A site made of helix faces and short loops poses a mixed chemical problem: small hydrophobic side chains need covering, while the nearby acids, amides and backbone groups need polar partners if they lose their water. Here the target was a helix-turn-helix DNA binding domain protein from Caudoviricetes, and the binder was an antibody Fv.

Target sequence: MATAQHDLIEAKLPSGVTLRAFVAQRRRRGAGWRSIANELNDATGVYTSHTTLRRWFGSSEPKAVTDMNRAVSA

Starting Fv: VH: QVKLVESGGGVVQPGRSLRLSCEASGFTLSADLMHWVRQAPGKGLEWVAVILGKKDKKYYADSVKGRFTISRDNSKNTVFMQMDSLRAEDTAVYYCHRLYFGGGYYADYWGQGTLVTVSS VL: DIQMTQSPSTLSASVGDRVTITCRASQFIRNSVAWYQQKPGKAPKLLIYKASNLDSGVPSRFSGSGSETHFTLTISSLQPDDVATYYCQEINSVSWTFGQGTKVEIK

All structures were computed and each mutation's effect on binding was judged by a model's interface score, so nothing was measured. Numbering runs sequentially along each chain. Binder residues are marked heavy or light, and all others belong to the target.

The first step, heavy K57R in CDR-H2, was level with the starting design by the score. Arginine made the same salt bridge to target D7 as lysine had, so the start remained the running best.

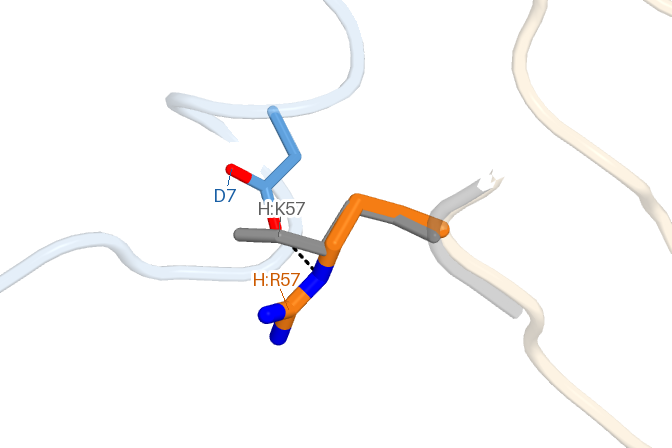
Heavy K57R beside target D7, with the old side chain in gray, the new one in orange and the target in blue. Here and below, any dashes link polar atoms that lie close in one sampled model; a bond that most other predictions lack is treated as absent in the text.

Heavy L52H/light V94L was predicted to impair binding severely. The CDR-H2 leucine had rested against target D7, L8 and A11, and the CDR-L3 valine against A4 and L8. The mutant could not be placed reliably, so neither mutation could be singled out.

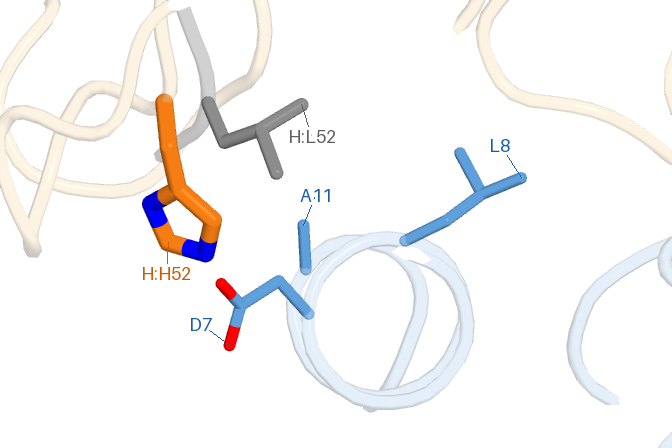
Heavy L52H with target D7, L8 and A11.

Heavy K57H was superior by the score and became the running best. Histidine lay against target D7 without the salt bridge, while heavy K54 gained contact with A11 and light N92 lost contact with V46. The charge pair was apparently dispensable, and a compact ring may have let CDR-H2 settle better on the helix.

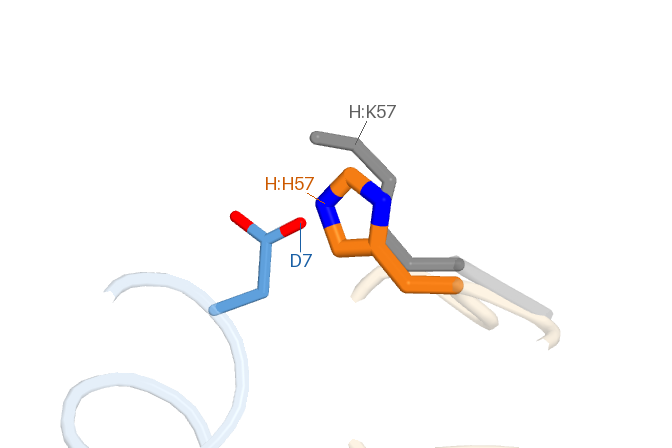
Heavy K57H with target D7.

Light N92M was predicted to impair binding and was dropped. This CDR-L3 asparagine had hydrogen-bonded to the backbone of target Y47 and, through its own backbone, to Q5. Methionine still touched Y47 but made neither bond, suggesting that hydrophobic contact could not replace them.

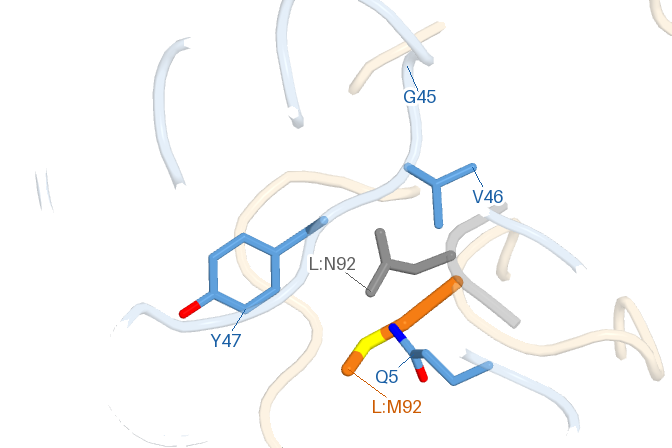
Light N92M with target Q5, G45, V46 and Y47.

Heavy L33I/light F28W left predicted binding about unchanged and was not kept. In CDR-H1, isoleucine touched target A11 as well as the K12 that leucine had reached. In CDR-L1, tryptophan leaned on Y47 as phenylalanine had.

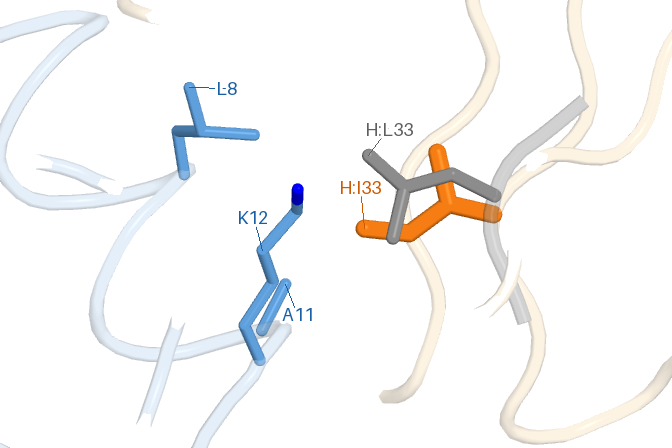
Heavy L33I with target L8, A11 and K12.

With heavy Y100R, the score hardly moved and the running best stood. Neither side chain at this CDR-H3 position had a lasting contact with the target, which probably explains the indifference.

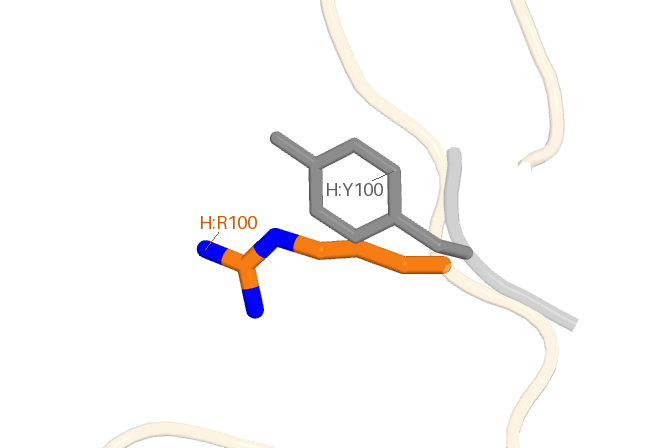
Heavy Y100R, with no target residue close enough to be drawn.

Heavy Y106W/light S32T was inferior by the score. The CDR-H3 tyrosine had hydrogen-bonded to the backbone of target G45, which tryptophan only grazed. In CDR-L1, threonine met V46, where serine had just brushed N41, G45 and Y47. The lost bond was a plausible cause, though the pairing left that open.

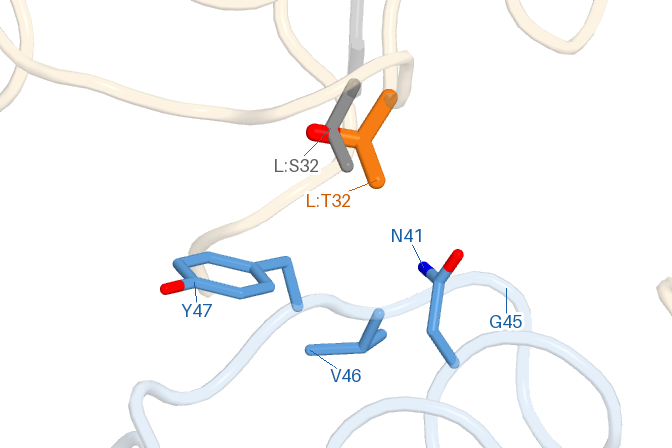
Light S32T with target N41, G45, V46 and Y47.

Heavy Y59R/light I91M was predicted to impair binding greatly. The CDR-H2 tyrosine had covered target A4 and hydrogen-bonded to D7, whereas arginine hardly reached A4 and made no bond to D7. Methionine in CDR-L3 stayed as marginal to G45 and V46 as isoleucine. Heavy L52 and K54 both lost A11, and new light-chain contacts evidently did not compensate.

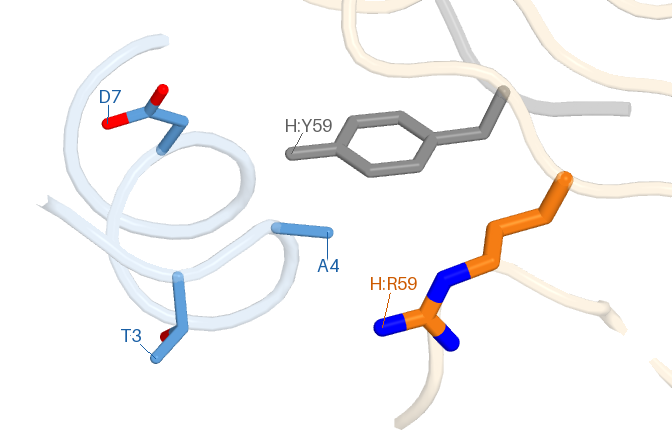
Heavy Y59R with target T3, A4 and D7.

Heavy K54I/Y106N also proved inferior to the running best by the score. The CDR-H2 lysine had touched target A11 and hydrogen-bonded to the backbone of E10, L13 and P14, where a helix ends and carbonyls can accept an ammonium group. Isoleucine had no such donor, and the asparagine lost the tyrosine's bond to G45. With both positions out of steady contact, either could have caused the drop.

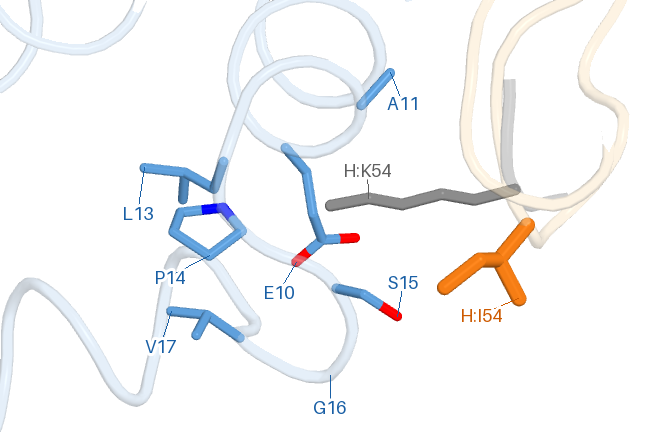
Heavy K54I with target E10, A11, L13, P14 and neighboring loop residues.

Heavy Y59K, on its own, was far inferior by the score. Lysine held neither target A4 nor D7, heavy L52 and K54 again lost A11, and heavy K54 lost its bond to E10. A positive charge near an aspartate was not enough, perhaps because the rigid ring had positioned its hydroxyl and steadied the loop.

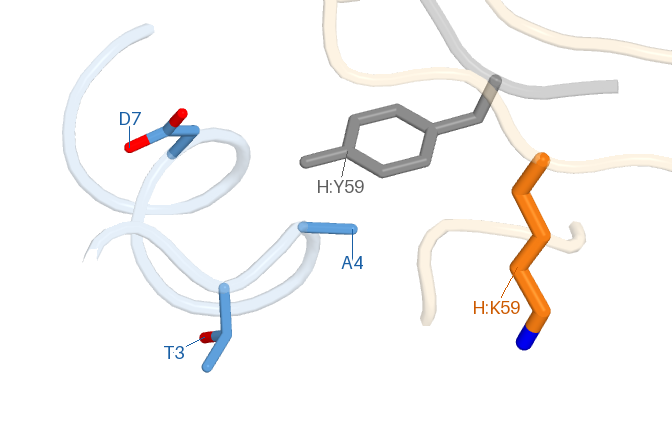
Heavy Y59K with target T3, A4 and D7.

Heavy K55R/F101Y made no clear difference to predicted binding and was not carried forward. Arginine preserved the CDR-H2 salt bridge to target E10. In CDR-H3, tyrosine kept phenylalanine's contacts with T44 and G45, adding one with A43 and a hydrogen bond to the D42 backbone, yet the pair showed no net gain.

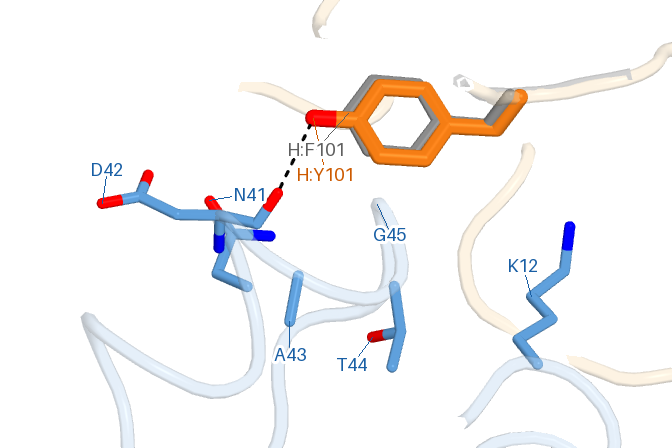
Heavy F101Y with target K12 and the stretch from N41 to G45.

Light R30S roughly tied with the running best by the score and did not replace it. Serine kept the CDR-L1 contact with target Y47 but lost arginine's hydrogen bonds to N38 and N41. Light K50 picked up bonds to N41 and the G45 backbone, which may have offset the loss.

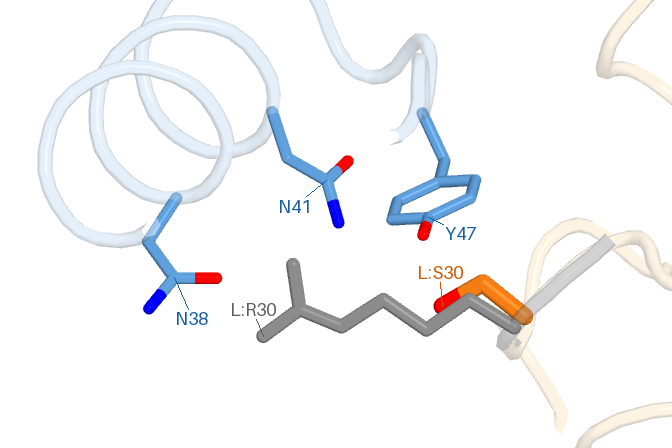
Light R30S with target N38, N41 and Y47.

For heavy Y106H/light N92I, the prediction was a large impairment of binding. The original residues had hydrogen-bonded to target G45, and to Q5 and Y47, respectively. The mutant gave no trustworthy complex to inspect, although isoleucine, like methionine earlier, lacked asparagine's polar amide.

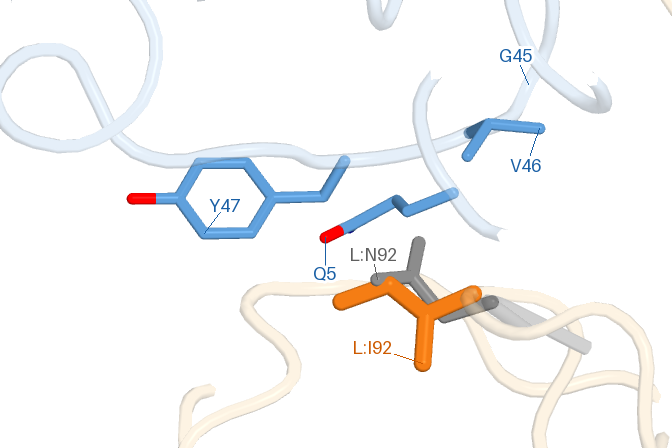
Light N92I with target Q5, G45, V46 and Y47.

Light S32N/S93T was predicted to improve binding, and both mutations joined the running best. Where serine had only skimmed the surface, the longer asparagine hydrogen-bonded to target N41 and the G45 backbone. Threonine in CDR-L3 remained as peripheral to Q5 and L8 as serine had been. The contacts pointed to the asparagine, but it was never tested alone.

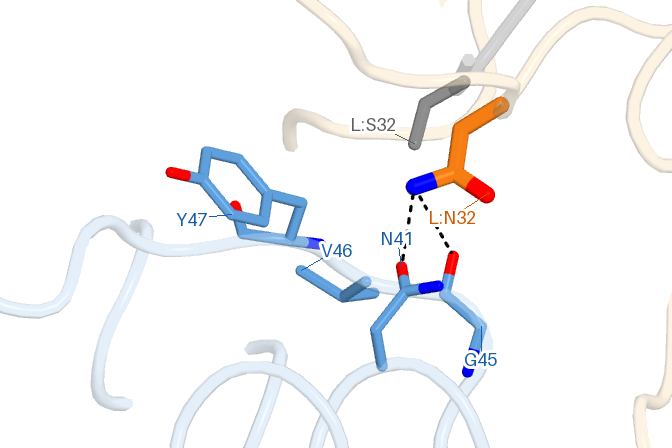
Light S32N with target N41, G45, V46 and Y47.

Heavy L52H, this time alone, was far inferior by the score. Of leucine's contacts with target D7, L8 and A11, histidine retained only A11, and heavy K54 lost its hold on E10 and A11. A flat, polar ring seemed a poor match for this largely aliphatic patch, and could have been enough to explain the earlier double mutant.

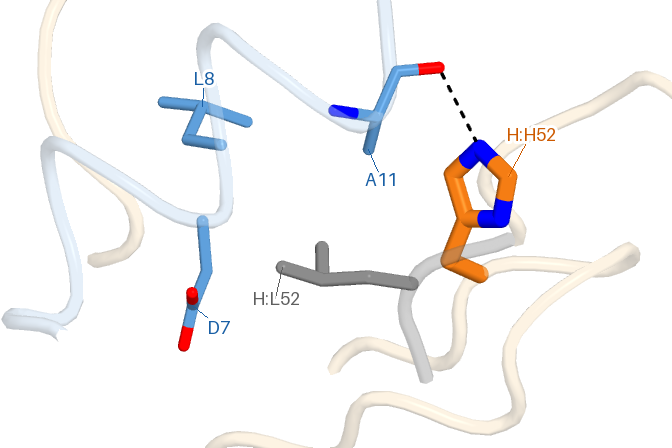
Heavy L52H with target D7, L8 and A11.

Light I91Y/W96A was superior by the score and became the running best. Tyrosine lay against target G45, which isoleucine had scarcely reached, while neither residue at light 96 had steady target contact. CDR-H3 changed its contacts too: heavy Y100 engaged K12 and heavy G103 made a backbone-to-backbone bond with D42, as heavy F101 lost its packing against T44 and G45. Removing the tryptophan may have made room for these shifts, but the two mutations were not separated.

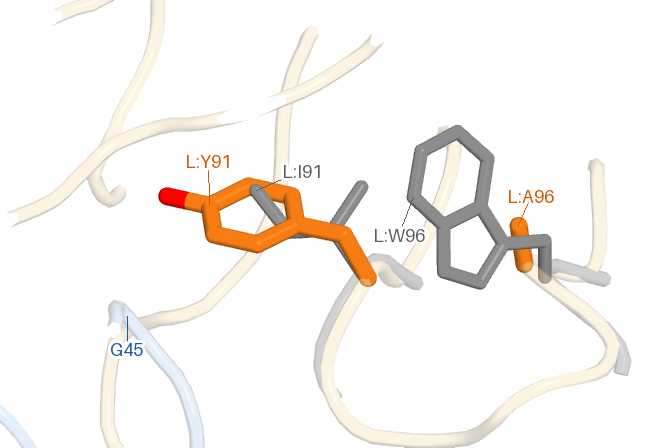
Light I91Y/W96A with target G45.

Heavy Y59L/light V94Y was predicted to impair binding. Leucine kept the contact with target A4 but could not hydrogen-bond to D7, and the new light-chain tyrosine touched A4 without reaching L8 as valine had. Heavy H57 took over a bond to D7, yet heavy L52 lost A11 and heavy K54 lost L13 and P14. Either mutation could have contributed.

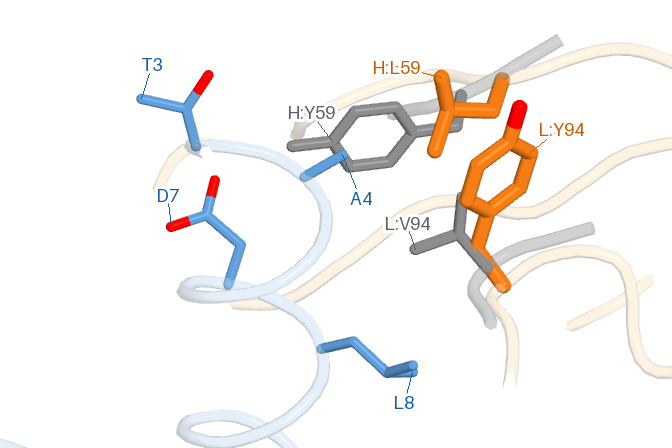
Light V94Y and heavy Y59L with target T3, A4, D7 and L8.

Heavy Y100R, retried on this background, was again about even by the score and was not kept. Tyrosine now touched target K12 and hydrogen-bonded to the backbone of K12 and A43. Arginine preserved both K12 interactions, which apparently sufficed.

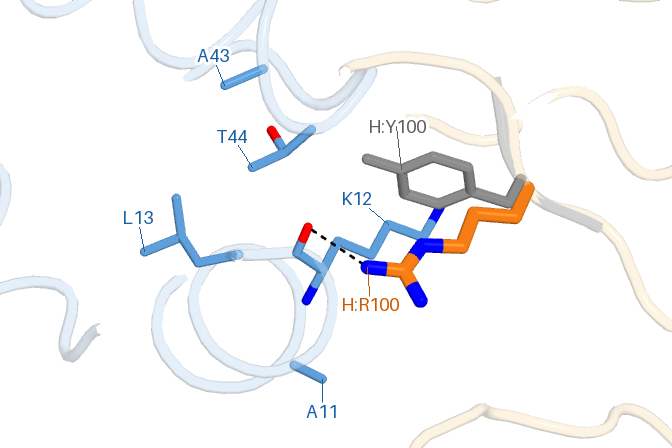
Heavy Y100R with target A11, K12, L13, A43 and T44.

The overall best design carried heavy K57H and light S32N/I91Y/S93T/W96A. It was far superior to the start by the score, with a confidently predicted interface.

Final Fv: VH: QVKLVESGGGVVQPGRSLRLSCEASGFTLSADLMHWVRQAPGKGLEWVAVILGKKDHKYYADSVKGRFTISRDNSKNTVFMQMDSLRAEDTAVYYCHRLYFGGGYYADYWGQGTLVTVSS VL: DIQMTQSPSTLSASVGDRVTITCRASQFIRNNVAWYQQKPGKAPKLLIYKASNLDSGVPSRFSGSGSETHFTLTISSLQPDDVATYYCQEYNTVSATFGQGTKVEIK

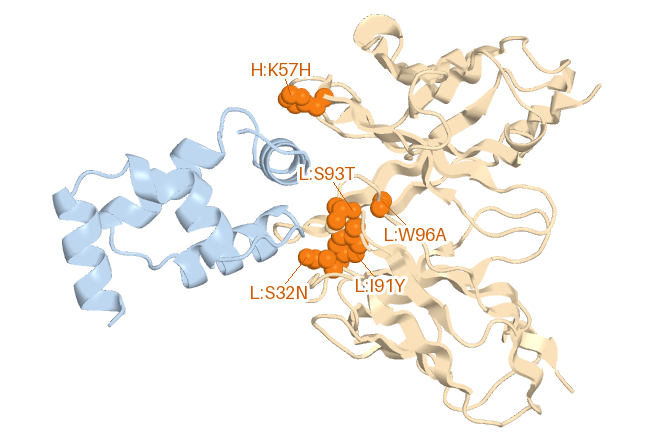
The whole final complex, with the target in pale blue, the binder in pale orange and the side chains that differ from the start as orange spheres.

On the target helix from A4 to K12, the predictions favored an aliphatic leucine at heavy 52 over L8 and A11, a tyrosine at heavy 59 covering A4 and bonding to D7, and histidine over lysine or arginine at heavy 57. With weaker evidence from paired mutations, they also favored lysine at heavy 54 for the backbone at the helix end and a small valine at light 94.

From target N41 to Y47, the predictions mainly favored hydrogen bonds, many to backbone. Asparagine suited light 92, and the improving pairs brought asparagine to light 32 with threonine at light 93, and an aromatic ring to light 91 with a small residue at light 96. Heavy 100 and light 30 tolerated the substitutions tried.

The changes to avoid, by these predictions, were histidine at heavy 52, a flexible cation at heavy 59 and a hydrophobic side chain at light 92. Replacing heavy Y106 also called for caution, since every design that did so was inferior by the score, though each carried a second mutation.